# Nanobody design against a bacterial acetyltransferase

Target, a bacterial acetyltransferase: MPALGELRSLAWGGADDGARWAAVLPRSLTWVTAHDGARLVGFVNIAWDGGAHAFLLDTTVHPDWQRRGVGTQLVQAGIRATREHAGVEWLHVDFETHLTAFYAACGFTPTAAGLLRLHP

Starting nanobody, numbered sequentially along the chain: QVQLQESGGGLVQPGGSLRLSCAASGFTFGMIRSSWVRQAPGEGREWVSSIDHRTGTAYYADSVKGRFTIARDNVKNTLYLLMDSLKSDDTAVYYCARYSLRDNVIRISWGQGTQVTVSS

Here is the predicted structure of the unmutated complex.
């Protein structure tokens, strides 16, 4: 996914991680993309291990599209797509504090979460 | 392929009203949401209002709540933005956007924009 690596570099900074996504996406439950014409402008990944829990990860919107509702549409489409999978009971998301209102509007209920950095 | 055409903009005094229209033609399968977005001179695009096609639920930016109303006419394939109590801060080009979803791919269609100028 060369276009995905470019999108993520523009949205989050850092090196183009497109080659990494070739290994990730085949293991995902599903994912959603958003396009304006041929241009990839949004992405969200739904991670899963075959059990009852799925994780909405890596929501990414091109900086020039961030104030146009693309993020909300990605998350709502991801929720819909996840509901189509039998056996998945919970969809999880973690987010930075400034995004609290955004995810609450999408229907997520806050709960405690933890992050441990494995390689300082 | 959907084509969108806005109309109804113009020059109005503060406190005045306008009705914007966005006519859709072409293929409209998979429409999930429609939005109004505006762009003031020298600024990025700002989300104004959306309507969910499945539920009919309308959403508004805080800056326009109580003054603007989004509506649709599914027979005419037309989206409306009724703007009351207009302020100088509402001066912008207003675009309609339509989001369609098929096979986990969101496609965004935009109109050409219509100018709204609120001037004393």

All structures and effects on binding are computational predictions, not measurements.

Candidate 1. V105I changes a binder CDR3 residue that only grazes target T33 and H35. Taken alone, the variant is predicted to bind about as tightly as the starting design, which remains the reference, meaning the best design so far. Isoleucine makes the same marginal contacts, so its extra carbon probably finds little to pack against.

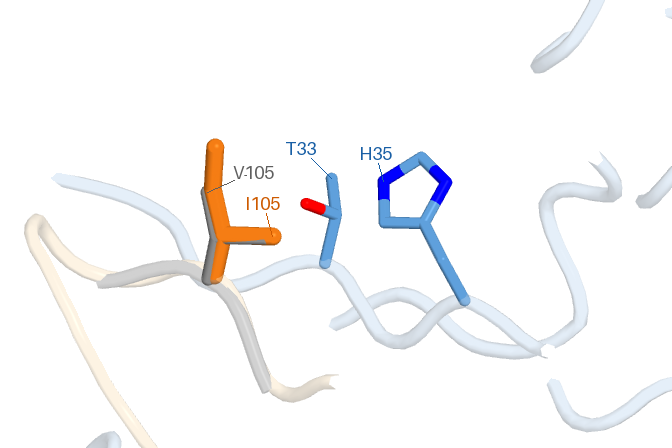
V105I near target T33 and H35, with the old side chain gray, the new one orange and target residues blue. The close-ups each come from a single predicted structure, whose polar contacts are dashed; the discussion ignores those that don't recur across predictions.

Candidate 2. R54D/Y99L changes binder R54 in CDR2, close to target R80, and Y99 in CDR3, which hydrogen-bonds to the target's R68 backbone and lies against V70 and Q73. The pair renders the binder more potent in predicted binding and becomes the reference. D54 has no stable contact, and L99 retains only Q73. Relieving repulsion between the arginines may outweigh the lost contacts, though neither change is isolated.

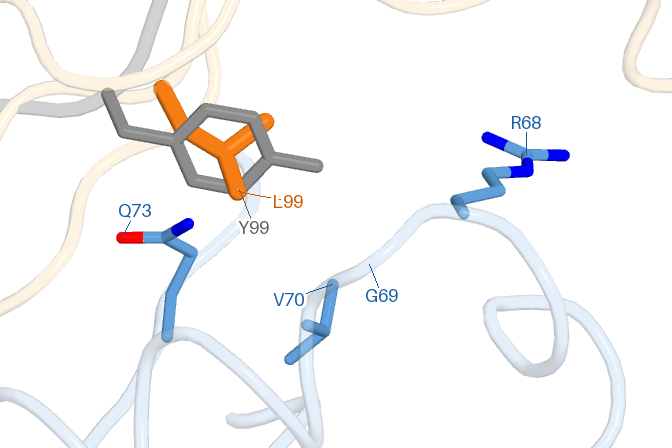
Y99L with target R68, G69, V70 and Q73.

Candidate 3. S100T/V105T/R107Y alters the binder's CDR3, where S100 has no lasting contact, V105 brushes target T33 and H35, and R107 brushes target H35 and G37. Introduced together, these are a predicted setback for binding and are dropped. The complex cannot be modelled with confidence, so contacts do not reveal which change is responsible.

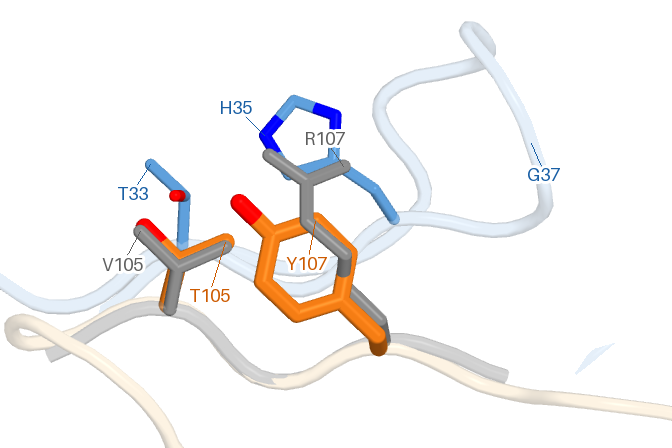
V105T/R107Y with target T33, H35 and G37.

Candidate 4. L101Y/I106Y/I108V also alters CDR3. Binder L101 rests on target A77, I106 on target V32, A34, Q73 and L74, and I108 on target D36. Both isoleucines make backbone hydrogen bonds with the target strand carrying T33 and H35. The variant is expected to bind far less tightly than the reference, which stands. No reliable arrangement emerges. Tyrosine may be too bulky for the space I106 fills between strand and helix, but the other changes could contribute.

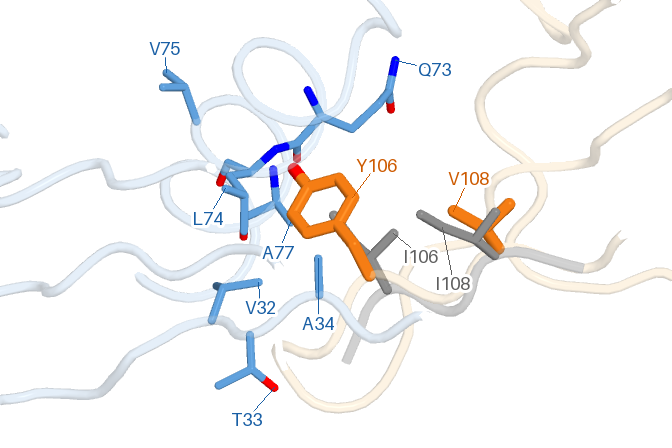
I106Y/I108V laid onto the reference pose, with target V32, T33, A34, Q73, L74, V75 and A77.

Candidate 5. D52K reverses the charge of a binder CDR2 residue in faint contact with target Q73. It renders the binder less potent in modelled binding and is not kept. The binder's placement becomes uncertain. A long, positive side chain may fit poorly beside this target helix, which carries R80.

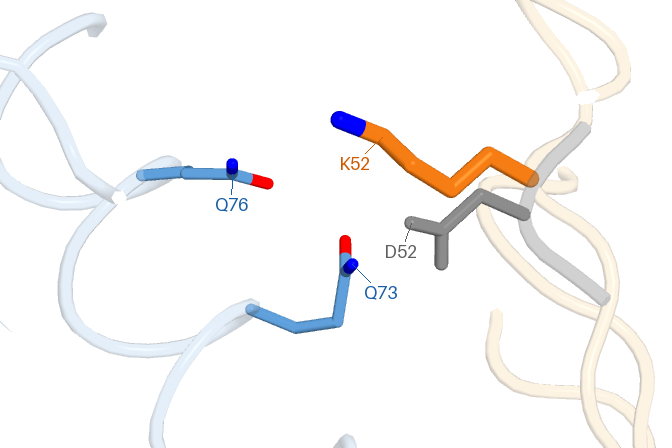
D52K with target Q73 and Q76.

Candidate 6. I32L/V105S changes binder I32 in CDR1, which sits against target Q73, and V105, at the fringe of target T33 and H35. The pair is a large predicted setback for binding and is discarded. No dependable pose results. Both changes remove beta-branched side chains that may support the loops' shapes, and their effects cannot be separated.

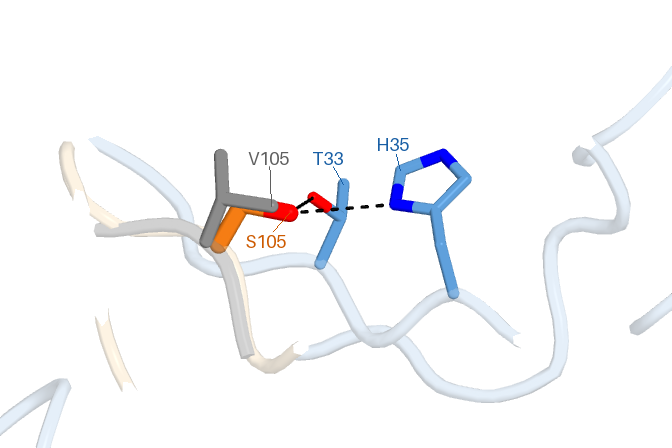
V105S with target T33 and H35.

Candidate 7. M31I/L99M/V105I changes binder M31 in CDR1, which has no settled contact, L99, which lies on target Q73, and the peripheral V105. By prediction, the variant may well bind more tightly than the reference, and it takes over that role. M99 reaches target V70 as well as Q73, while I31 and I105 add no contacts. Binder framework R45 also gains a backbone hydrogen bond with target R68. Methionine's flexible reach is a plausible contributor, although it is not tested alone.

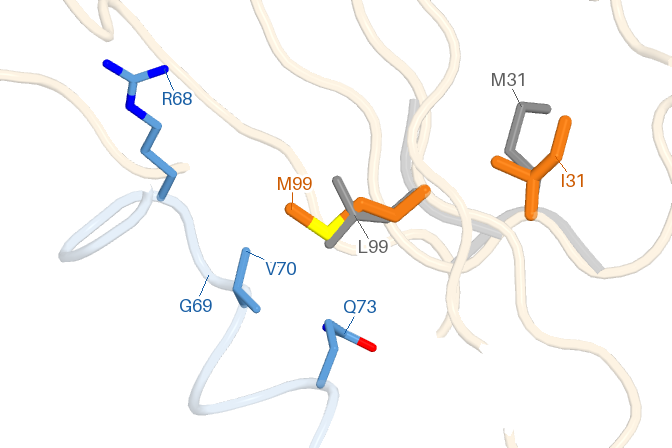
M31I/L99M with target R68, G69, V70 and Q73.

Candidate 8. A58L enlarges a binder CDR2 residue with no consistent target contact. It renders the binder more potent in computed binding and is carried forward. Leucine does not engage the target either, so contacts leave the gain unexplained.

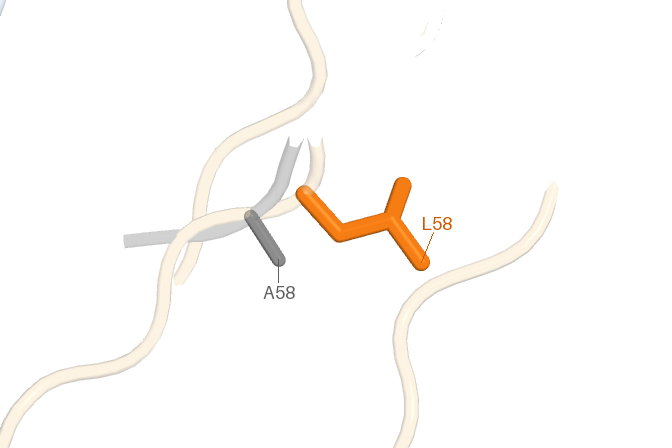
A58L, with no target residue close enough to draw.

Candidate 9. R33L/I106V changes binder R33 in CDR1, which lies against target G69 and Q73, and I106, nestled among target V32, A34, Q73 and L74. In this binder the pair is a large setback for predicted binding and is dropped. The binder shifts, with L33 meeting target Q73 and Q76. V106 keeps its strand contacts but loses target Q73 and L74. Valine may be too short to bridge strand and helix, though losing the arginine could also matter.

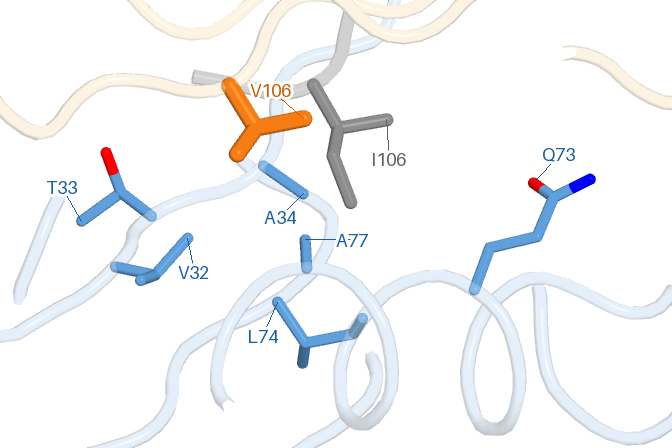
I106V with target V32, T33, A34, Q73, L74 and A77.

Candidate 10. L58I/M99L/N104Q changes binder L58, which has no stable contact, M99, which covers target G69, V70 and Q73, and CDR3's N104, which hydrogen-bonds to target T30 and the T33 backbone and touches V32. The variant is predicted to bind far less tightly, so the reference stays. Q104 keeps those bonds, adds one to the target's W31 backbone and trades V32 for A81. Binder I108 gains target W65, I58 stays uninvolved, and L99 holds only target Q73. Reduced packing at 99 would agree with candidate 7, but the cause is not isolated.

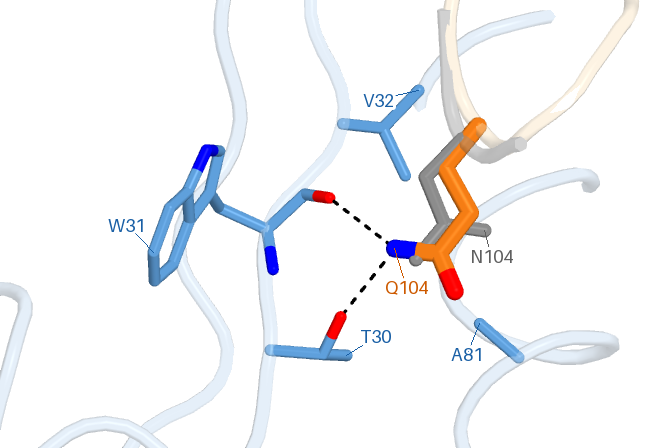
N104Q with target T30, W31, V32 and A81.

Candidate 11. D52E/I108T changes binder D52, which skims target Q73 and Q76, and I108, whose backbone pairs with target H35. The pair renders the binder far less potent in predicted binding and is not kept. E52 hydrogen-bonds to target Q73 and T108 preserves the pairing, so contacts do not explain the loss. Polar threonine may be ill-suited to the nearby target V41, W65 and V70, or glutamate may be too long.

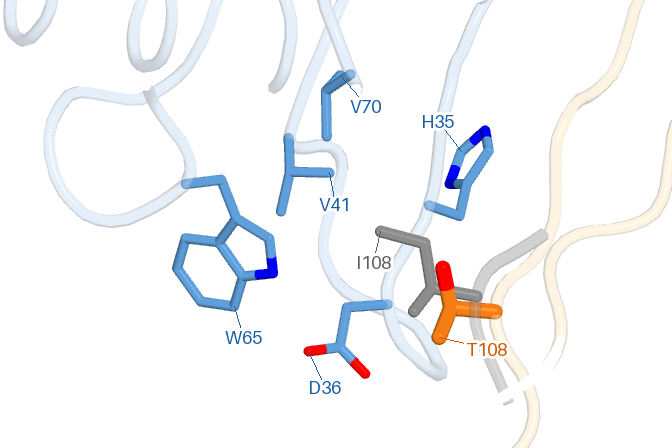
I108T with target H35, D36, V41, W65 and V70.

Candidate 12. I108P changes only the binder residue just seen pairing with the backbone of target H35. It is a large computed setback for binding, and the reference holds. The binder cannot be placed confidently. Proline lacks an amide hydrogen and restricts the backbone, which probably disrupts the strand pairing.

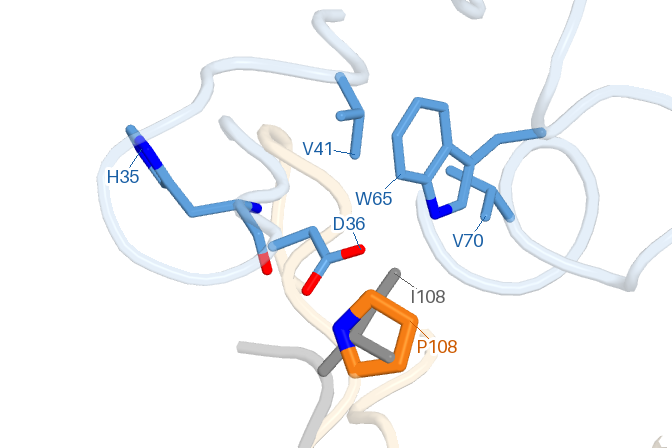
I108P laid onto the reference pose, with target H35, D36, V41, W65 and V70.

Candidate 13. S100T adds a methyl group to a binder CDR3 residue without a lasting target contact. Taken alone, the variant is expected to bind more tightly, and it becomes the reference. T100 gains no contact, so any explanation is indirect, perhaps a steadier loop. This suggests that candidate 3 suffered from its other changes, although the surrounding sequence now differs.

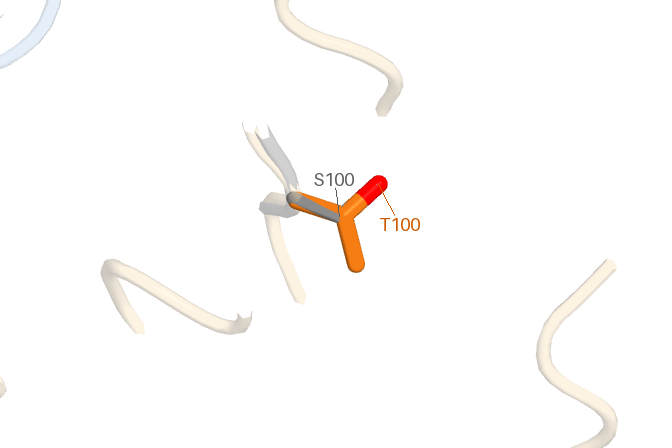
S100T, with no target residue near enough to show.

Candidate 14. F29S/D52N changes binder F29 in CDR1, which has no regular contact, and D52, which in the current reference hydrogen-bonds to target Q73 and Q76. The pair renders the binder more potent in modelled binding and is kept. S29 stays uninvolved, and N52 bonds to both glutamines. Elsewhere, binder I32 gains a backbone hydrogen bond with target Q73, R33 also bonds to Q73, and framework W47 meets target W65. A neutral amide may help the loops settle on the helix, or F29S may reshape CDR1.

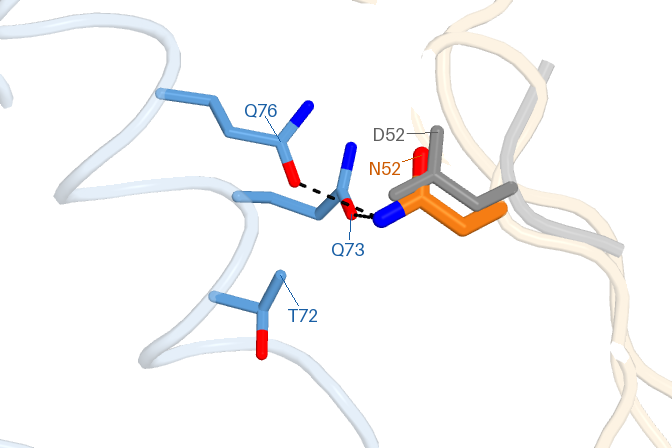
D52N with target T72, Q73 and Q76.

Candidate 15. D54P replaces a binder residue that now hydrogen-bonds to target Q76. Introduced here, it is a large predicted setback for binding and is dropped. P54 merely grazes target R80, and the contacts just gained by binder I32, R33 and W47 disappear. Proline cannot supply the hydrogen bond and may also distort CDR2.

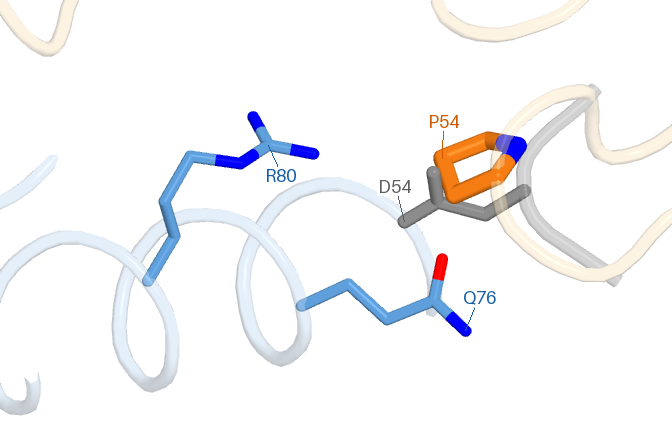
D54P with target Q76 and R80.

Candidate 16. I32Y replaces a binder residue that rests on target Q73 and shares a backbone hydrogen bond with it. Taken alone, the variant is predicted to bind far less tightly than the reference and is discarded. No trustworthy pose is found. The aromatic ring probably crowds CDR1's close approach to the helix.

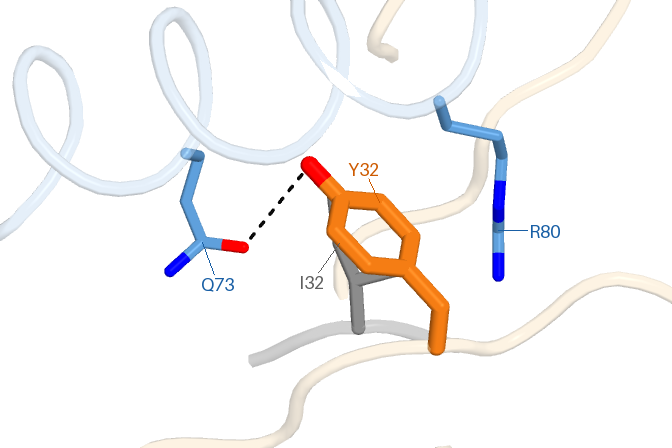
I32Y with target Q73 and R80.

The best design is candidate 14, which carries F29S/M31I/D52N/R54D/A58L/Y99M/S100T/V105I. Its interface is modelled with confidence, and its predicted binding is far better than the starting design's.

Final sequence: QVQLQESGGGLVQPGGSLRLSCAASGFTSGIIRSSWVRQAPGEGREWVSSINHDTGTLYYADSVKGRFTIARDNVKNTLYLLMDSLKSDDTAVYYCARMTLRDNIIRISWGQGTQVTVSS

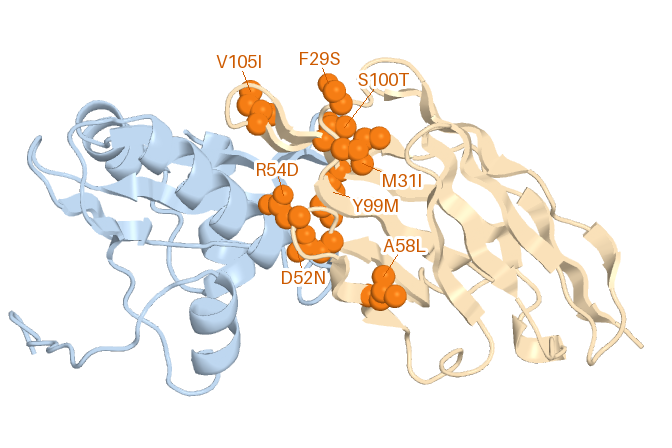
The final complex, with the target pale blue, the binder pale orange and side chains that differ from the start as orange spheres.

Against this target, the predictions favor a CDR3 whose N104, I106 and I108 pair through their backbones with target T33 and H35. Hydrophobic side chains support that pairing: binder I106 spans strand and helix, M99 covers target V70 and Q73, and L101 meets target A77 and R80. Binder I108, W47 and W110 gather around target W65, while N104 and W110 hydrogen-bond to target T30 and D36, respectively.

Along the helix, the predictions favor binder I32 and R33 against target Q73, with short polar side chains at 52 and 54 bonding to target Q76 and, from 52, Q73. Binder L58 and T100 help without stable contacts. The predictions disfavor proline at binder 54 or 108, tyrosine at 32 and lysine at 52. Less certainly, because the evidence comes from combined changes, they also disfavor arginine at 54, a polar residue at 108 and resizing I106.